The target is pyridoxal kinase from a flowering plant, possibly one domain of it: MVVITSVHIEDNLLLIGSHQKEKGQPPEQFRIVIPKIPAYFTGTGDLTTALLLGWSNKYPDNLDRASELAVSSLQALLYRTVNDYKTVGFDPQSSSLEIRLIQSRDDICNPQVNYKAEKYN

The starting design is a 63-residue minibinder: QNYPINVFVFLPPDATVDEVRDTMAEARSMFSYLRERAKDPAEVQRHADAEDRLFRAMIAARQ

Here is the predicted structure of the unmutated complex.
């Protein structure tokens, strides 16, 4: 199984994934288009790794579903982070934002799935 | 936003040579897909750099 993230496409990011479910068969390959958030964050790389690992372990036969959940968890956290900074009047583009990991625990564990995987092969 | 390209490979520690080869083939096909959609030379280079880093890391892990 392979996932590639953070490919830039215009105003969006792209995630692509590949899962070979049977030896000797073509892998199932999919893409997820993810809206860019107009802010700069720290700590998102390690979090993305943990989310992909956690959801793929829970859904070992459905990498597309695991990836949808990982993206949804990440995006929910990032939007909360931006929203918290805006609430106190801070410009989210003026400096690197510290992610609101603890405050986002429920969004991470039970995200709304708003981003769909599309097969591309 | 400046997100670096990240590649995540899920291989067990006891993966066979055939499983490693098949995973490398998956990655090659995915980078081929990305190259077809790249719009400028900087994107092409970022994809090529990420692919090179992955295959160098996989070769090193097999030693």
């Amino acid at each position: 199984m392979v996932v590639i993230t953070s490919v830039h496409i215009e105003d969006n990011l792209l995630l692509i994934g590949s899962h070979q479910k049977e030896k000797g068969q073509p892998p199932e390959q999919f893409r997820i288009v993810i809206p860019k958030i107009p802010a700069y964050f720290t700590g998102t790389g390690d979090l993305t790794t943990a989310l992909l690992l956690g959801w793929s372990n829970k859904y070992p036969d459905n990498l597309d579903r695991a990836s949808e959940l990982a993206v949804s968890s990440l995006q929910a956290l990032l939007y909360r982070t931006v929203n918290d900074y805006k609430t106190v009047g801070f410009d989210p583009q003026s400096s690197s934002l510290e992610i609101r990991l603890i405050q986002s625990r429920d969004d991470i564990c039970n995200p709304q799935v708003n981003y769909k995987a599309e097969k591309y092969n | 936003q400046n997100y670096p390209i990240n590649v995540f490979v899920f291989l067990p520690p006891d993966a066979t040579v055939d499983e490693v080869r098949d995973t490398m083939a998956e990655a090659r096909s995915m980078f081929s897909y990305l190259r077809e959609r790249a719009k400028d030379p900087a994107e092409v280079q970022r994809h090529a750099d990420a692919e090179d880093r992955l295959f160098r890391a996989m070769i090193a892990a097999r030693q």

The binder's first strand pairs with the edge of a target β-sheet, through backbone hydrogen bonds to target Met1, Val3 and Thr5. Side chains on one face of that strand reach a target helix bearing Thr49, Leu52 and Leu53, while the binder's first helix lies across the sheet near target Ile4, Ile16 and Ser18. All structures and changes in binding here are computed, not measured. Each variant is made from the working design, the best so far, and compared with it.

## Variant 1: F10I

Predicted binding strength for F10I seems about level with the starting design. Binder Phe10, on the pairing strand, rests against target Met1 and Leu53. Isoleucine keeps the backbone hydrogen bond and packing with Met1 but lets go of Leu53, apparently at little cost. Phe10 stays.

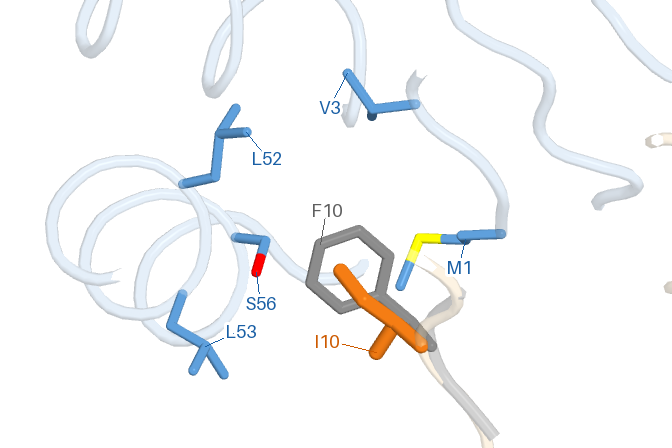
F10I near target Met1 and Leu53, with the old side chain gray, the new one orange and target residues blue. Dashes in these pictures mark polar contacts in a single prediction; only those that persist from model to model count as bonds in the text.

## Variant 2: K39D

A binder loop receives K39D, and the predicted outcome for binding is an improvement. Lys39 forms a salt bridge with target Glu10, whereas aspartate hydrogen-bonds to that residue's backbone. Elsewhere, binder Ile5 meets target Val7, and binder Glu43 and Arg46 bond to the backbone of target His8 and Ser6, although binder Tyr3 leaves target Leu13. The shorter side chain may let this region settle closer, outweighing the lost charge pair. K39D enters the working design.

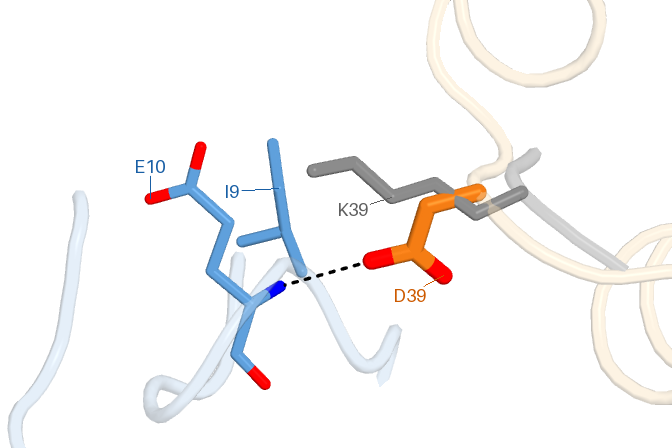
K39D beside target Ile9 and Glu10.

## Variant 3: N6D

N6D leaves the modelled complex about as stable as before. Binder Asn6 pairs with target Thr5 through the backbone, which aspartate does too. A salt bridge appears between binder Asp18 and target Lys23 without evident benefit, and Asn6 is kept.

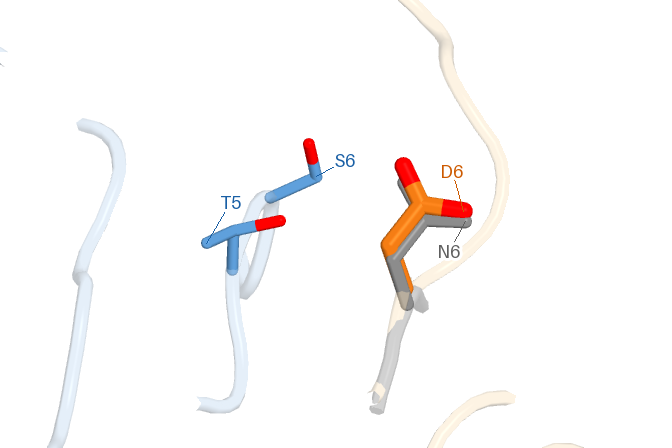
N6D beside target Thr5 and Ser6.

## Variant 4: D22Y

Against the working design, D22Y loses on predicted affinity. Asp22, on the binder helix, only grazes target Gln20. Tyrosine lies against it, and binder Arg37 moves away from the like charge of target Arg31. Both changes look helpful, so the contacts do not explain the loss. Asp22 stays.

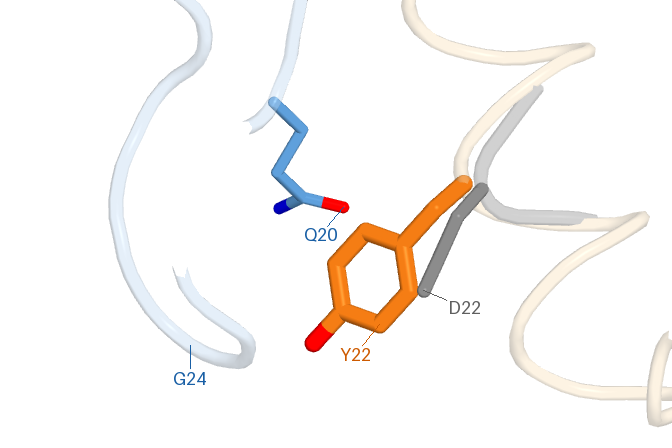
D22Y near target Gln20 and Gly24.

## Variant 5: E26A

The model suggests that E26A leaves affinity lower than before. From the binder helix, Glu26 hydrogen-bonds to target Ser18 and the Gln20 backbone, and packs against Ser18 and Pro27. Alanine hardly reaches this patch and has no polar group, which probably accounts for the decline despite some new packing elsewhere. The mutation is dropped.

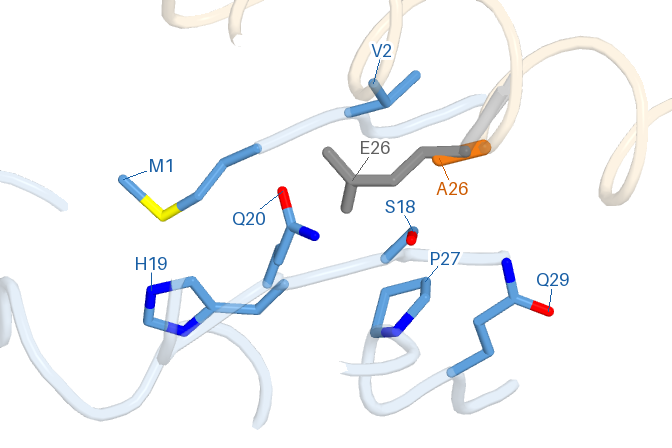
E26A near target Ser18, Gln20 and Pro27.

## Variant 6: Q1N

With Q1N, computed binding seems on a par with the working design. The binder's terminal Gln1 brushes target His8, Ala39, Tyr40 and Phe41, and the shorter asparagine brushes only His8 and Tyr40. Neither amide makes a firm contact, and Gln1 remains.

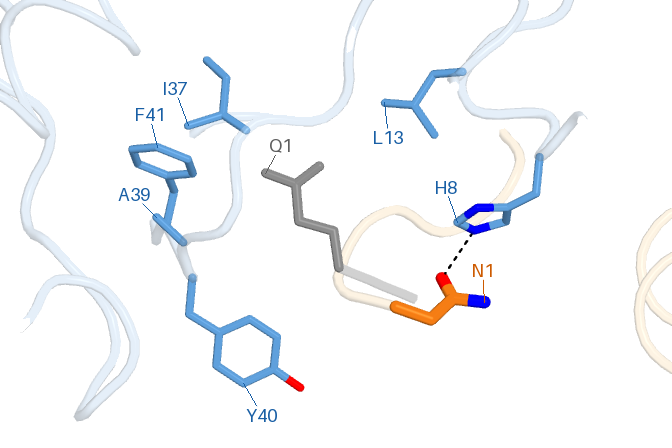
Q1N near target His8, Ala39, Tyr40 and Phe41.

## Variant 7: M30Y

The binder helix takes M30Y, and the result is a large decline in predicted binding. Met30 nestles on the target sheet among Val2, Ile4, Ile16, Gly17 and Ser18. With tyrosine, the binder cannot be placed reliably, so its contacts are unknown. A flexible, nonpolar chain plausibly fits where a rigid ring with a hydroxyl cannot. Met30 is retained.

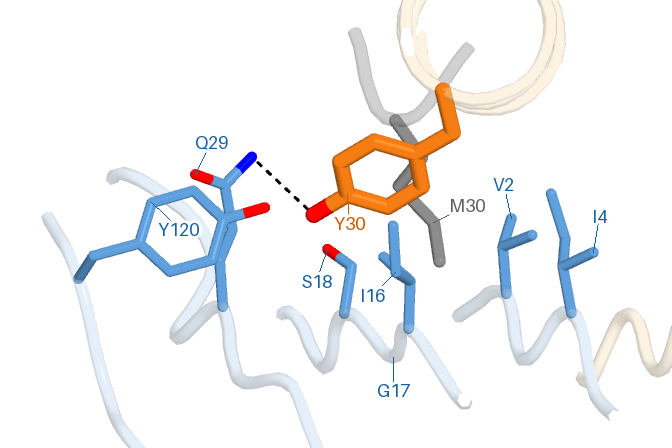
M30Y among target Val2, Ile4, Ile16, Gly17 and Ser18.

## Variant 8: S29L

S29L leaves the predicted stability of the complex essentially unchanged. This binder helix position trades a hydrogen bond to target Gln29 for nonpolar contact with target Pro27, while binder Asp18 pairs with target Lys23. The gains and the loss may cancel, and Ser29 stays.

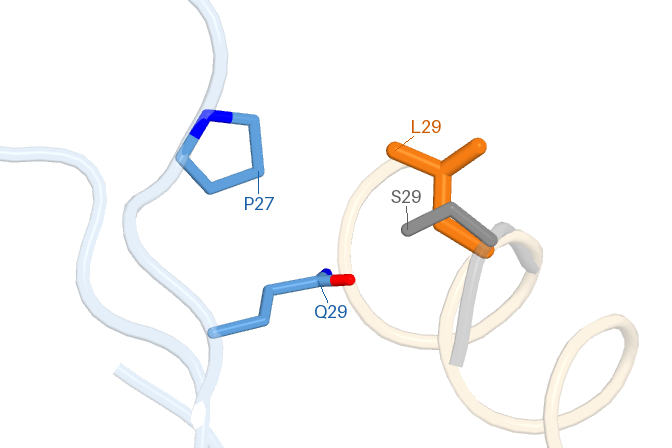
S29L beside target Pro27 and Gln29.

## Variant 9: Q1I

Q1I loses to the working design on computed affinity. Like glutamine, isoleucine at the binder's tip only skims the target, here at His8, Lys36 and Tyr40. Contacts gained elsewhere, binder Phe8 with target Thr48 and binder Asp18 with target Lys23, do not explain a loss. The mutation is set aside.

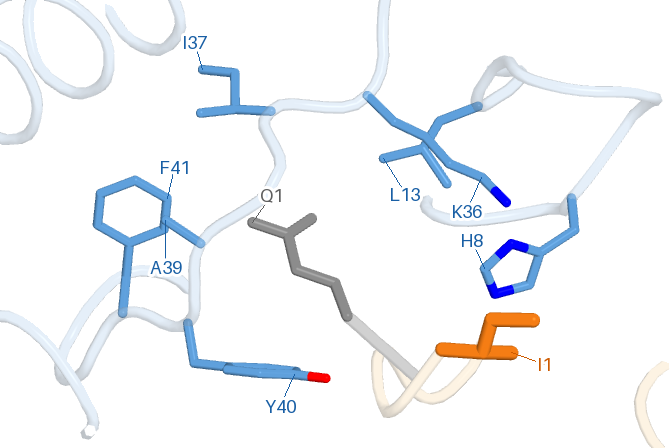
Q1I near target His8, Lys36 and Tyr40.

## Variant 10: F8I

According to the model, F8I leaves affinity higher than before. On the binder strand, Phe8 contacts target Val3, Thr5, Thr49 and Leu52. Isoleucine keeps the backbone bond to Val3 and packs only against Thr49, while binder Met30 now reaches target Val3. Branched at its β-carbon, isoleucine suits strands, and its smaller size may let the surfaces fit more closely. F8I is carried forward with K39D.

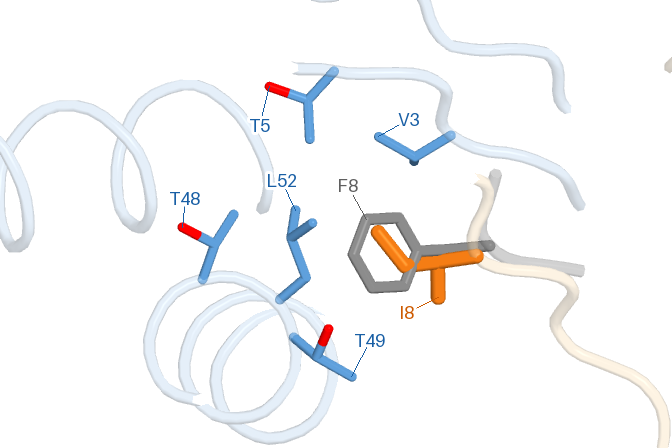
F8I among target Val3, Thr5, Thr49 and Leu52.

## Variant 11: F10Y

Expected binding strength for F10Y seems level with the working design. On the binder strand, tyrosine preserves the contacts with target Met1 and Leu53, loses Val3, and adds hydrogen bonds to Ser56 and the Leu52 backbone. These bonds may only repay the cost of taking the hydroxyl out of water. Phe10 is kept.

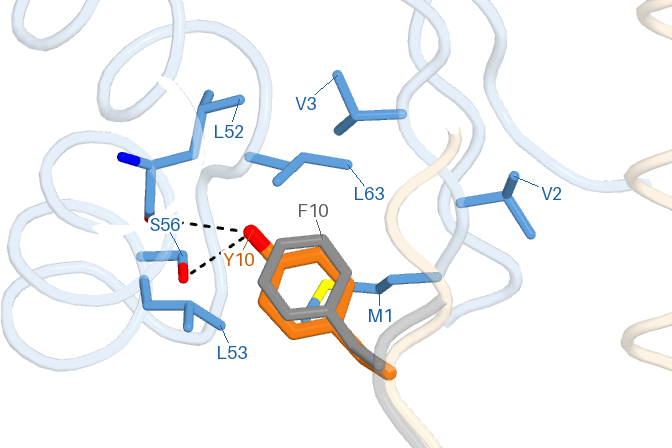
F10Y near target Met1, Leu52, Leu53 and Ser56.

## Variant 12: Y3F

The binder's opening loop receives Y3F, with no real change in predicted binding. Tyr3 leans on target Tyr40, whereas phenylalanine merely grazes target Ser6. A new contact between binder Gln1 and target Leu13 may compensate. Tyr3 stays.

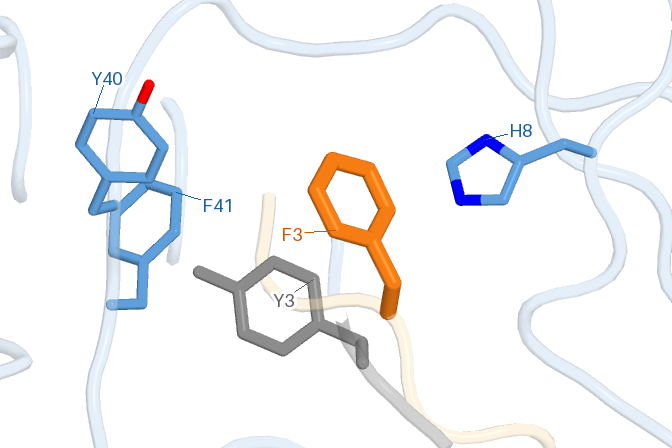
Y3F near target His8, Tyr40 and Phe41.

## Variant 13: Q1F

Q1F is predicted to destabilize the complex. Binder Gln1 now sits lightly by target Tyr40, and phenylalanine makes only glancing contact with His8 and Tyr40. Since isoleucine also loses and asparagine ties, this terminus may prefer a polar residue because it offers little burial. Gln1 remains.

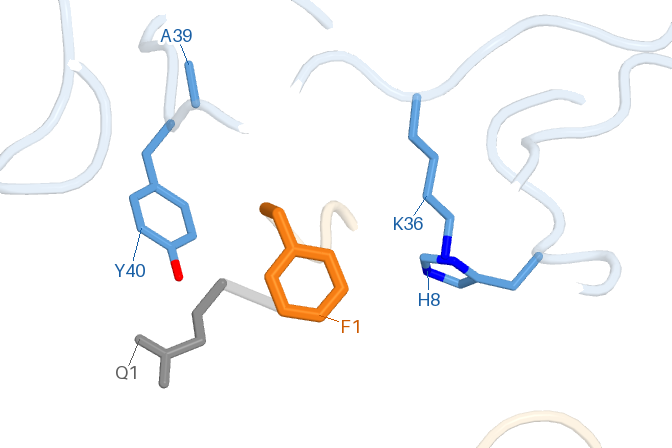
Q1F near target His8 and Tyr40, with the old binder laid onto the new pose.

## Variant 14: Y33V

Against the working design, Y33V loses heavily on predicted affinity. Tyr33, on the binder helix, lies against target Ile16 and Tyr120 and hydrogen-bonds to target Arg31. The valine variant yields no trustworthy bound structure. Valine is probably too short to span this patch, and it is also less suited to a helix. Tyr33 is retained.

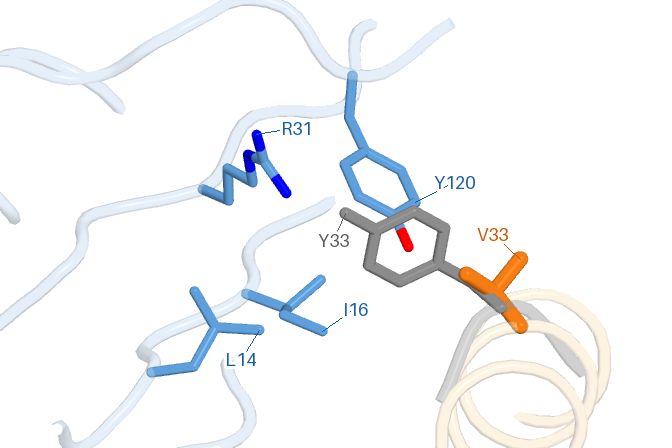
Y33V near target Ile16, Arg31 and Tyr120.

## Variant 15: N6I

The model suggests that N6I leaves affinity about where it was. Isoleucine maintains the binder's strand pairing with target Thr5 and adds packing against target Gly45 and Thr48. Binder Val9 and Phe10 also gain contacts, a reminder that more contact need not mean a better design. Asn6 stays.

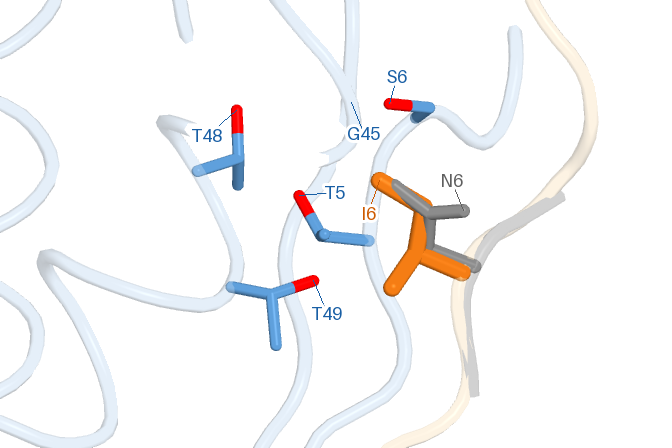
N6I near target Thr5, Gly45 and Thr48.

## Variant 16: Y33L

Predicted binding for Y33L seems far weaker than for the working design, and the binder's placement is again too uncertain to read contacts from. Leucine is nonpolar and comfortable in helices, so helix preference cannot explain both losses at this position. More likely, target Ile16, Tyr120 and Arg31 call for tyrosine's ring, its hydroxyl or both. Tyr33 is kept.

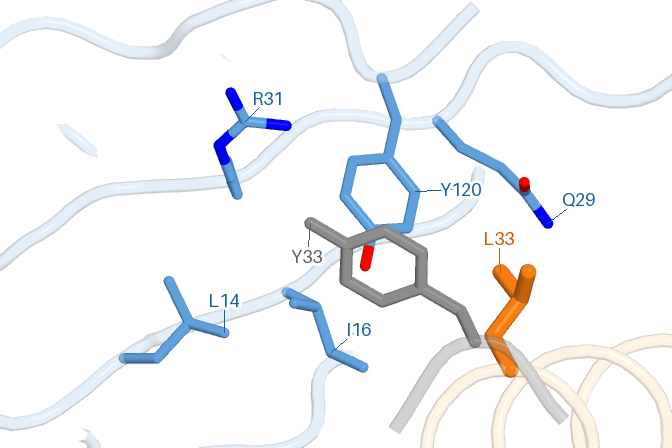
Y33L near target Ile16, Arg31 and Tyr120.

## Variant 17: E26Q

The binder helix takes E26Q, and predicted binding improves. Glutamine keeps the hydrogen bond to target Ser18 and the packing against Ser18 and Pro27, but gives up glutamate's bonds to the backbone of target Met1, His19 and Gln20. Elsewhere, binder Asn2 engages target Ala39, Tyr40 and Phe41, while binder Ser29 and Glu43 release target Gln29 and His8. Taken with E26A, this suggests that length and polarity matter more than charge here, though the gain could also come from the rearranged loop. E26Q is adopted.

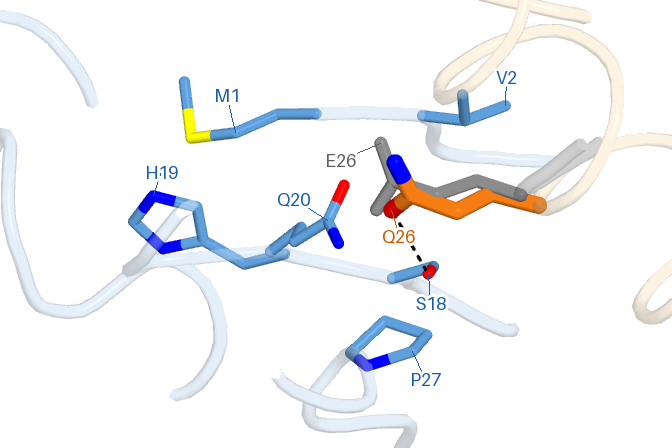
E26Q near target Ser18, His19, Gln20 and Pro27.

## What the target favors

The best design combines F8I, E26Q and K39D, and is predicted to bind far better than the start, with a confidently modelled interface: QNYPINVIVFLPPDATVDEVRDTMAQARSMFSYLRERADDPAEVQRHADAEDRLFRAMIAARQ

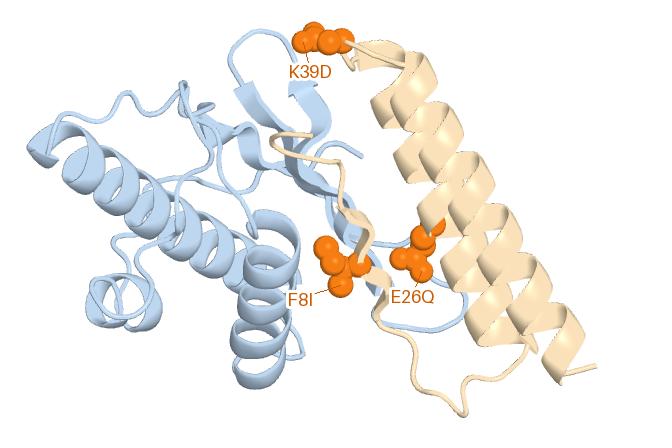
The final complex, with the target pale blue, the binder pale orange and the F8I, E26Q and K39D side chains as orange spheres.

The predictions favor a binder strand paired with the target's sheet edge through positions 6, 8 and 10. Isoleucine is preferred to phenylalanine at 8, while 6 and 10 tolerate the substitutions tried. On the binder helix, flexible, nonpolar Met30 and aromatic, hydrogen-bonding Tyr33 appear to carry the interface. Position 26 does best with a long, neutral, polar side chain facing target Ser18, and loop position 39 does better with a short aspartate than with lysine.

The predictions argue most strongly against tyrosine at binder position 30 and smaller aliphatic residues at 33. They also disfavor alanine at 26, tyrosine at 22 and hydrophobic residues at the binder's N-terminus.